A nanobody against a RelE/StbE family toxin

The surface covered by this nanobody was a patch of beta strands flanked by helices, with hydrophobic side chains lying among charged ones. It belonged to an addiction module toxin of the RelE/StbE family from Balneolales.

Target sequence: MRIVWSPTSQRKINEIVDYISKDNVNAALALVEEFEKRVQHLKKHPRSGQMVPALNDEMVRQLVVQSNYLIIYEINKDHIDILTIRHARQDKEESEIKPE

Starting nanobody: EVQLVESGGGLVQPGGSLRLSCAASGFSISDSAMSWVRQAPGKGLEWIGRIDGDGSTNYNPSLKSLVTISRDNSKNTLYLQMNSLRAEDTATYYCAKALGYDSLGDDELADLAYWGQGTTVTVSS

Co-folded model of the target and the binder:
Amino acid sequence: MRIVWSPTSQRKINEIVDYISKDNVNAALALVEEFEKRVQHLKKHPRSGQMVPALNDEMVRQLVVQSNYLIIYEINKDHIDILTIRHARQDKEESEIKPE
Amino acid sequence: EVQLVESGGGLVQPGGSLRLSCAASGFSISDSAMSWVRQAPGKGLEWIGRIDGDGSTNYNPSLKSLVTISRDNSKNTLYLQMNSLRAEDTATYYCAKALGYDSLGDDELADLAYWGQGTTVTVSS
Repeated sequence: MRIVWSPTSQRKINEIVDYISKDNVNAALALVEEFEKRVQHLKKHPRSGQMVPALNDEMVRQLVVQSNYLIIYEINKDHIDILTIRHARQDKEESEIKPE
Repeated sequence: EVQLVESGGGLVQPGGSLRLSCAASGFSISDSAMSWVRQAPGKGLEWIGRIDGDGSTNYNPSLKSLVTISRDNSKNTLYLQMNSLRAEDTATYYCAKALGYDSLGDDELADLAYWGQGTTVTVSS
């Protein structure tokens, strides 16, 4: 099962890395390594992420990384699409007023 | 499976016009927000505009006089009309589909989860 990174997910990784590297290059490298590790784990365990709460689609899921980032992905027949990456705290602040 | 295929790119002279197409499959374009995005060589992604499921359009203010987004729901196809093209409009042009669950205000790119392969437009004498 292949992993495919969308242009959005690539842009978000680059932005996160650039932001963190200004203060701590080792932390930025560790985060990239963890993104890769968590994404490769999906090859064997594609349903290991939780369903995205606002979507009605069992195939669109999210992983929490370092309590700060959400990897949003979709399970397809022969590949996994990494759709986007969001900051979990920022996402909560801007959308957490929405009722359940 | 969501698939998006852009076409209609090519070489155009300055001042010319071009219409790009985006054939969608795996979903109905009338049910989703769709965007056009471009990337000039060596540059980042630039959002061009969006058409929502109800047909409403919104454009990047710096491009709004040069572009028009439309669609043909019966062909499940999105269009980008570009006019008065300049060398700075040379780029790869993508169509993209939003997830649609969480709009984040000014970052129109963050919700774009599904992308086409892109079509290249070159504006040159």

Residues are numbered sequentially along each chain, without an antibody numbering scheme. The starting nanobody met the toxin mainly through its third complementarity-determining region (CDR3), which reached target T8, R11, A54 and L55 on the helices and L83, T84 and R86 on the strands. All structures and binding effects here are computed estimates that await experimental testing. Every swap lay in CDR3, and each mutant was compared with the parent, meaning the best design up to that point.

The first mutant combined L to V at position 99 with Y to F at position 101. In the parent, L99 rested against target L55, and Y101 against target A54. The mutant's predicted grip on the target was looser than before. It could not be placed reliably on the toxin, so contacts offered no explanation, and neither swap was kept.

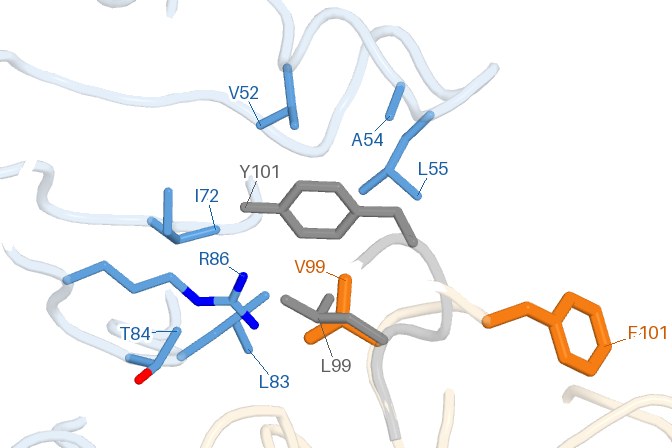
L to V at position 99 and Y to F at position 101 are overlaid on the parent's pose, with old side chains gray, new ones orange and target residues, including A54 and L55, blue. Each close-up shows one of several predicted models, with close polar atoms joined by dashes; the text goes by what most predictions agree on, which may be fewer bonds.

The next mutant paired Y to L at position 101 with L to N at position 104. Y101 lay against target A54, while L104 only grazed target R86, D91 and E94. In the model, this looked like a far better binder than the parent, and both swaps were carried forward. L101 now packed against target L55 and R86, N104 hydrogen-bonded to target Q90, and binder D102 gained a backbone hydrogen bond to R86. A smaller hydrophobic residue and a new polar contact may have helped the loop settle, although their contributions could not be separated.

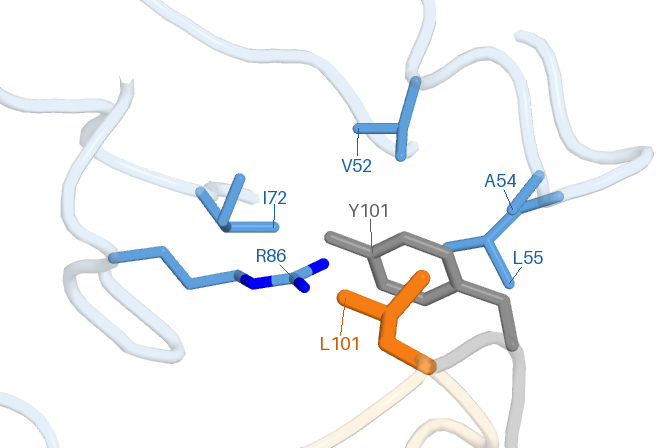
Y to L at position 101 is shown with target A54, L55 and R86.

L to V at position 99 was then combined with Y to W at position 114. In the new parent, L99 touched target L55 and I72, and Y114 lay against target E74 and L83, with a hydrogen bond to E74. For binding, the pair was predicted to be detrimental, and the parent stayed. W114 preserved the tyrosine's contacts, whereas V99 kept L55 but lost I72. Valine is one carbon shorter than leucine, so lost reach was a plausible cause, though the bulkier tryptophan may also have mattered.

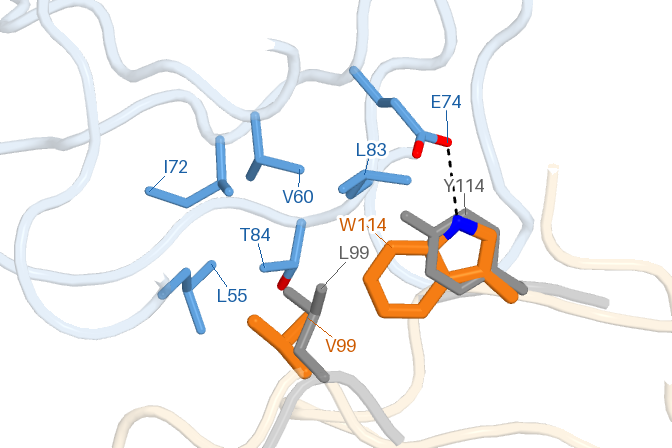
L to V at position 99 and Y to W at position 114 are shown with target L55, I72, E74 and L83.

D to V at position 102 replaced an aspartate that made a backbone hydrogen bond to target R86. According to the structural model, the swap increased binding, and the mutant became the parent. V102 made the same bond, so the contacts did not explain the gain. One possibility was that the aspartate, which no longer formed the salt bridges it had in the starting design, was costly to hold at the interface.

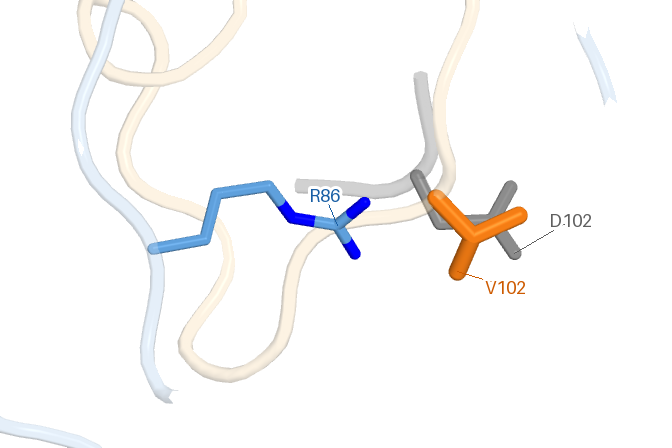
D to V at position 102 is shown beside target R86.

L to E at position 99 altered the side chain that spanned target L55 and I72. The swap made predicted binding far weaker and was discarded. No dependable bound arrangement emerged. A carboxylate between two hydrophobic residues would probably have to shed water without gaining a polar partner in return.

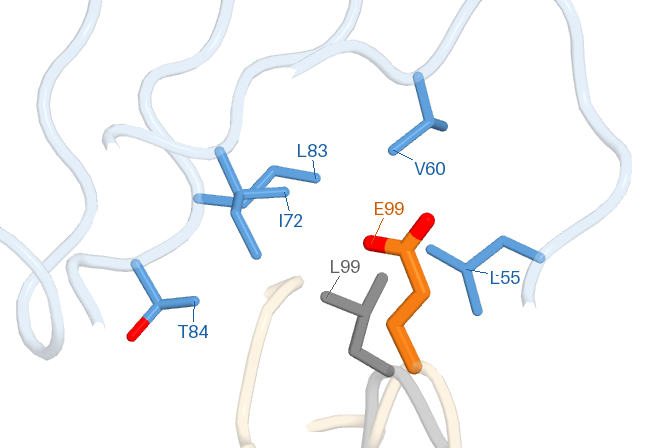
L to E at position 99 is overlaid on the parent's pose near target L55, V60 and I72.

A to E at position 110 changed a residue whose contact was a backbone hydrogen bond to target T84. The modelled grip was tighter than before, and the swap was retained. E110 kept that bond, formed a salt bridge with target K12 and packed against target R86. Glutamate seemed to suit this basic region because it supplied both reach and a complementary charge without disturbing the backbone contact.

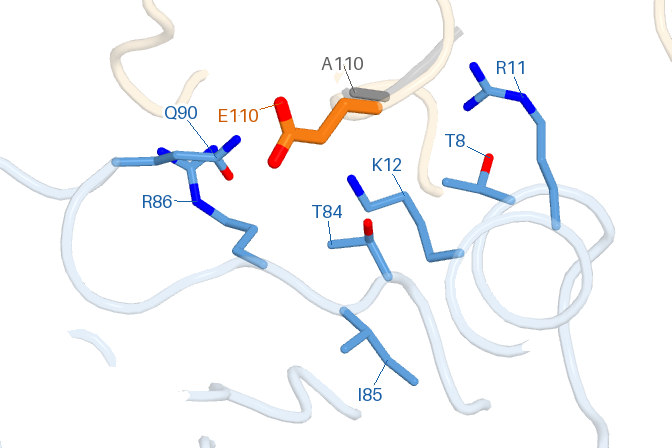
A to E at position 110 is shown with target K12, T84 and R86.

L to R at position 112 replaced a leucine that hydrogen-bonded through the backbone to target T8. The mutant was predicted to be a far worse binder than the parent and was set aside. Its position on the toxin was uncertain. Arginine has the same backbone groups as leucine, which suggested that its long, charged side chain was the difficulty.

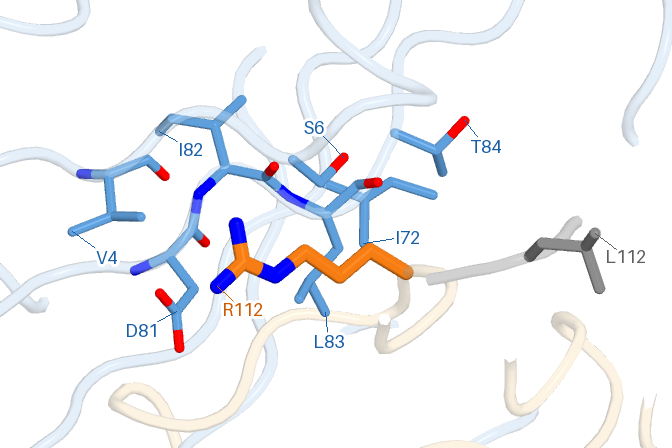
L to R at position 112 is overlaid on the parent's pose near target S6, L83 and T84.

L to S at position 109 affected a residue that leaned on target R11 and made another backbone hydrogen bond to T8. The computed effect on binding was strongly detrimental, so the leucine stayed. The model gave no trustworthy complex. The carbon stem of an arginine offers a surface for hydrophobic packing, and serine was perhaps too small and polar to use it.

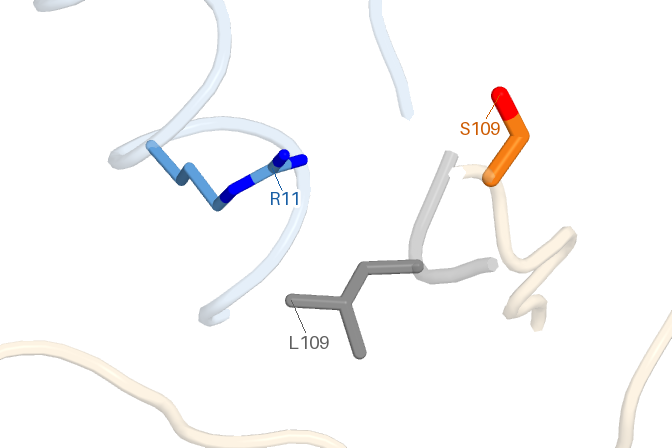
L to S at position 109 is overlaid on the parent's pose beside target R11.

L to M at position 101 exchanged the leucine lying against target L55 and R86. In the structural model this decreased binding, and the parent was kept. M101 touched both residues and also reached target V52, but binder L109 lost its backbone hydrogen bond to T8. The longer side chain may have shifted the loop, gaining a local contact at the expense of a distant one.

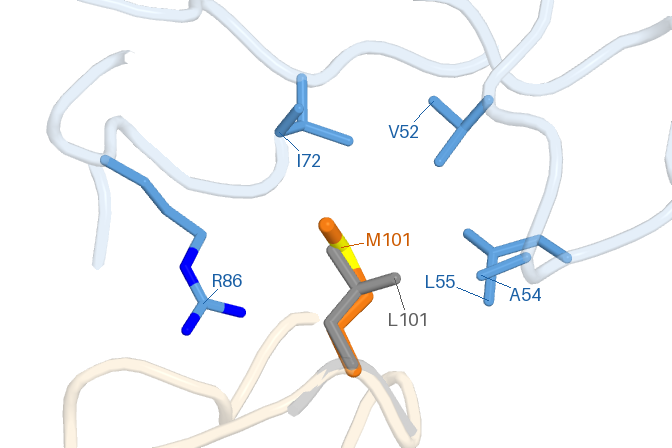
L to M at position 101 is shown with target V52, L55 and R86.

Another mutant joined L to V at position 99 with V to D at position 102. L99 contacted target L55 and I72, and V102 made the backbone hydrogen bond to R86. Together the swaps made computed binding much weaker, and both were dropped. No reliable placement was found. Shortening residue 99 while restoring the less favored aspartate plausibly combined two penalties.

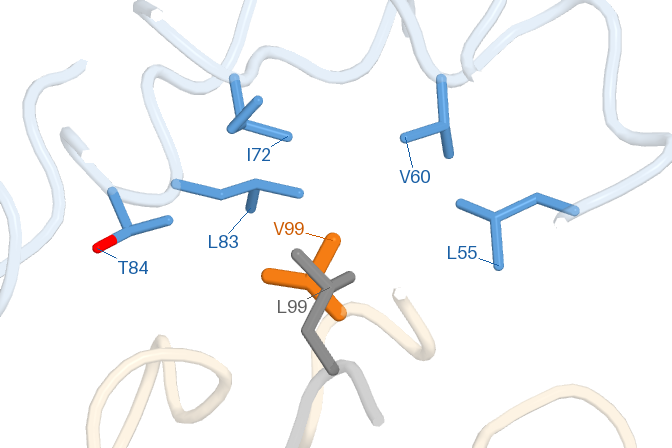
L to V at position 99 is shown with target L55, V60 and I72.

L to N at position 109 was tested with Y to H at position 114. L109 contacted target T8 and R11, while Y114 rested on target E74 and L83. The predicted grip was far looser than before, and the parent remained. N109 lost the T8 bond and only brushed R11, and H114 hydrogen-bonded to E74 but no longer reached L83. Elsewhere, binder D111 gained a salt bridge to target R86, but binder D107 lost one to K12 and E110 stopped packing on R86. Reduced hydrophobic contact at either swapped position could have loosened the loop.

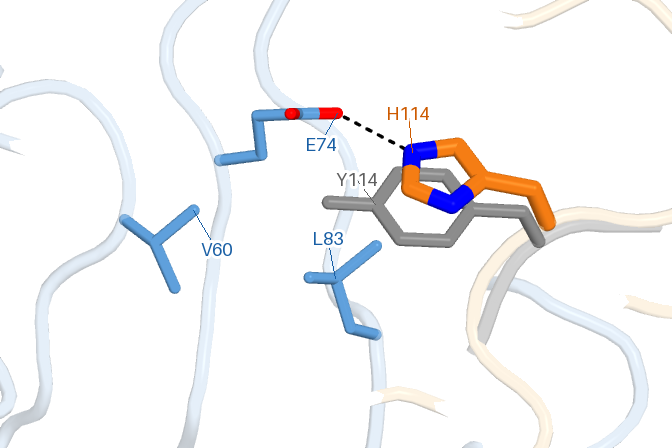
Y to H at position 114 is shown with target V60, E74 and L83.

L to F at position 109 and L to Q at position 112 together replaced the leucines that made backbone hydrogen bonds to target T8, the first of which also touched R11. As modelled, the mutant looked like a much poorer binder than the parent and was not kept. Its contacts could not be assigned with confidence. The rigid ring at 109, the polar amide at 112, or both may have fitted badly.

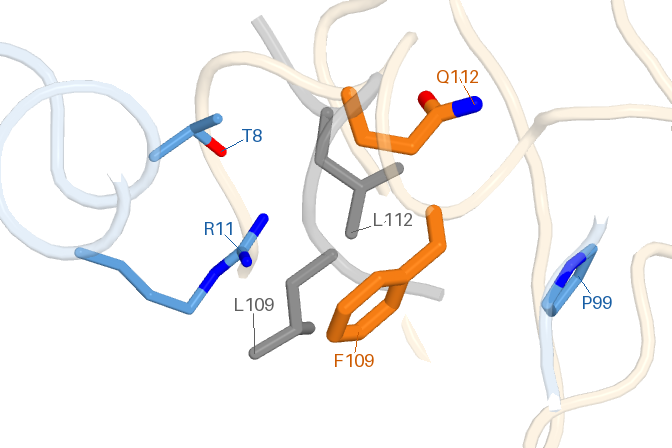
L to F at position 109 and L to Q at position 112 are shown with target T8 and R11.

E to K at position 110 reversed the charge of the residue that paired with target K12, bonded to T84 and lay against R86. The swap was predicted to be highly detrimental to binding, and glutamate was retained. No convincing complex was obtained. Lysine would give up the salt bridge and probably be repelled by target R11, K12 and R86, consistent with the ranking of glutamate above alanine here.

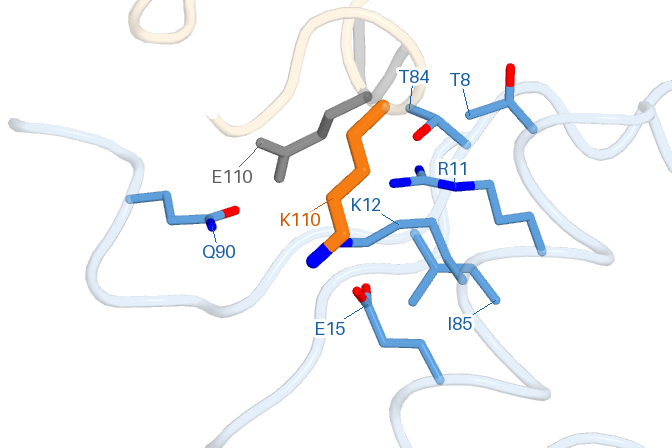
E to K at position 110 is overlaid on the parent's pose near target R11, K12 and T84.

V to G at position 102 removed the side chain from the residue bonded through its backbone to target R86. According to the model, binding was essentially unaffected, and the parent stayed. G102 kept the bond, and binder D111 gained a salt bridge to R86. Since glycine served about as well as valine, the earlier gain at this position probably came from removing aspartate.

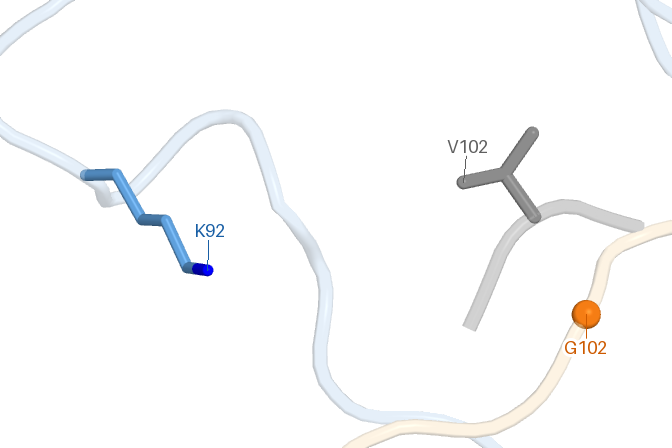
V to G at position 102 is shown with target K92.

L to D at position 101 put an acid in place of the leucine touching target L55 and R86. This made predicted binding far weaker, and the swap was rejected. D101 still touched L55, and both it and binder D111 formed salt bridges with R86. However, the binder lost the V102 backbone bond to R86, the E110 packing on R86 and the D107 salt bridge with K12. The new charge pairs apparently could not repay the disruption of the surrounding contacts.

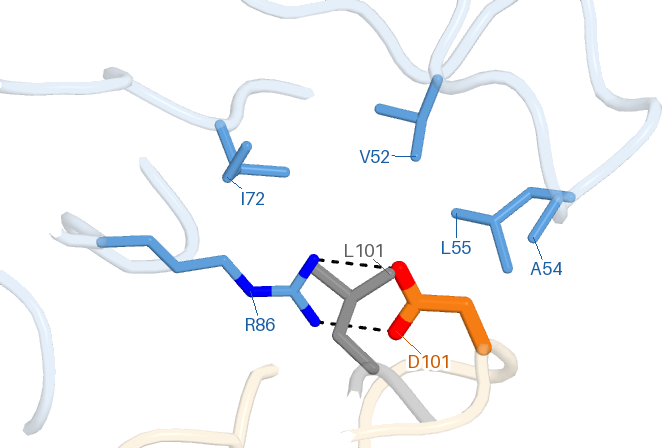
L to D at position 101 is shown with target A54, L55 and R86.

D to E at position 111 was combined with Y to R at position 114. D111 made only glancing contact with target R86, and Y114 lay on target E74 and L83. The computed grip was much looser than before, and neither swap was adopted. E111 had no consistent target partner, while R114 formed a salt bridge with E74 and still touched L83. These contacts did not readily explain so large a loss, which could have come from either swap.

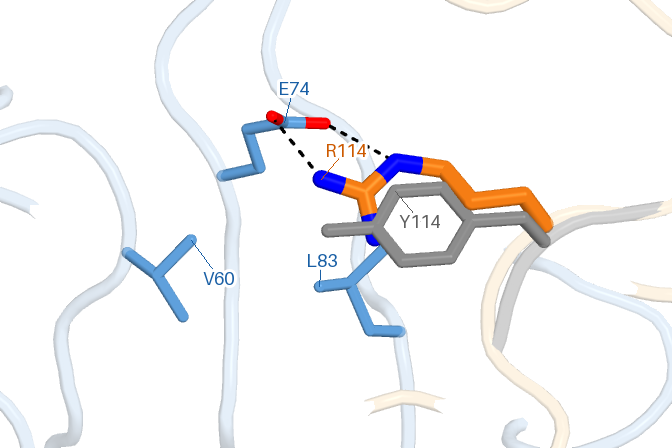
Y to R at position 114 is shown with target V60, E74 and L83.

The best design overall carried Y to L at position 101, D to V at position 102, L to N at position 104 and A to E at position 110. It was predicted to bind far better than the starting nanobody, and its interface was modelled with confidence.

Final nanobody: EVQLVESGGGLVQPGGSLRLSCAASGFSISDSAMSWVRQAPGKGLEWIGRIDGDGSTNYNPSLKSLVTISRDNSKNTLYLQMNSLRAEDTATYYCAKALGLVSNGDDELEDLAYWGQGTTVTVSS

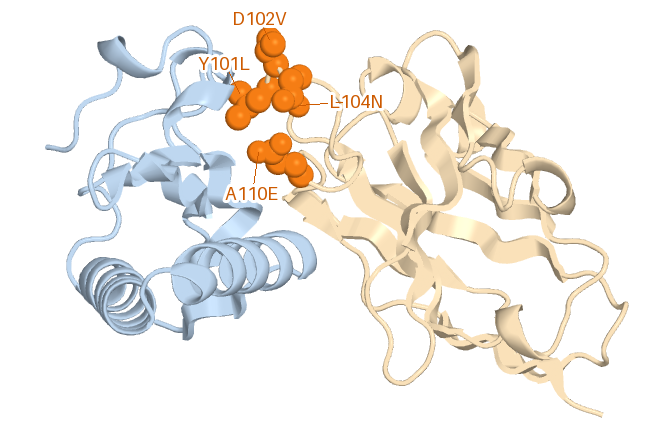
The final complex is shown with the target pale blue, the binder pale orange and the side chains that differ from the start as orange spheres.

For this target, the predictions favored closely fitted hydrophobic side chains in CDR3: leucine at 99 against target L55 and I72, at 101 against L55 and R86, and at 109 against R11. They also favored leucine at 112 and tyrosine at 114, although tyrosine was only ever replaced alongside another swap. Backbone hydrogen bonds tied binder positions 109 and 112 to target T8, 110 to T84 and 102 to R86. The framework residues L45 and W115 covered target P7 but were never varied.

Toward target R11 and K12, the favored design presented acids, with glutamate at 110 beside the unchanged D107. Asparagine at 104 was part of a favorable pair but was not tested alone, and position 102 accepted valine or glycine. The predictions argued against acids at 99, 101 and 102, positive charge at 110 and 112, methionine at 101, a small polar residue at 109 and, less certainly, a shorter side chain at 99. They also disfavored new contacts that came at the cost of the loop's backbone hydrogen bonds.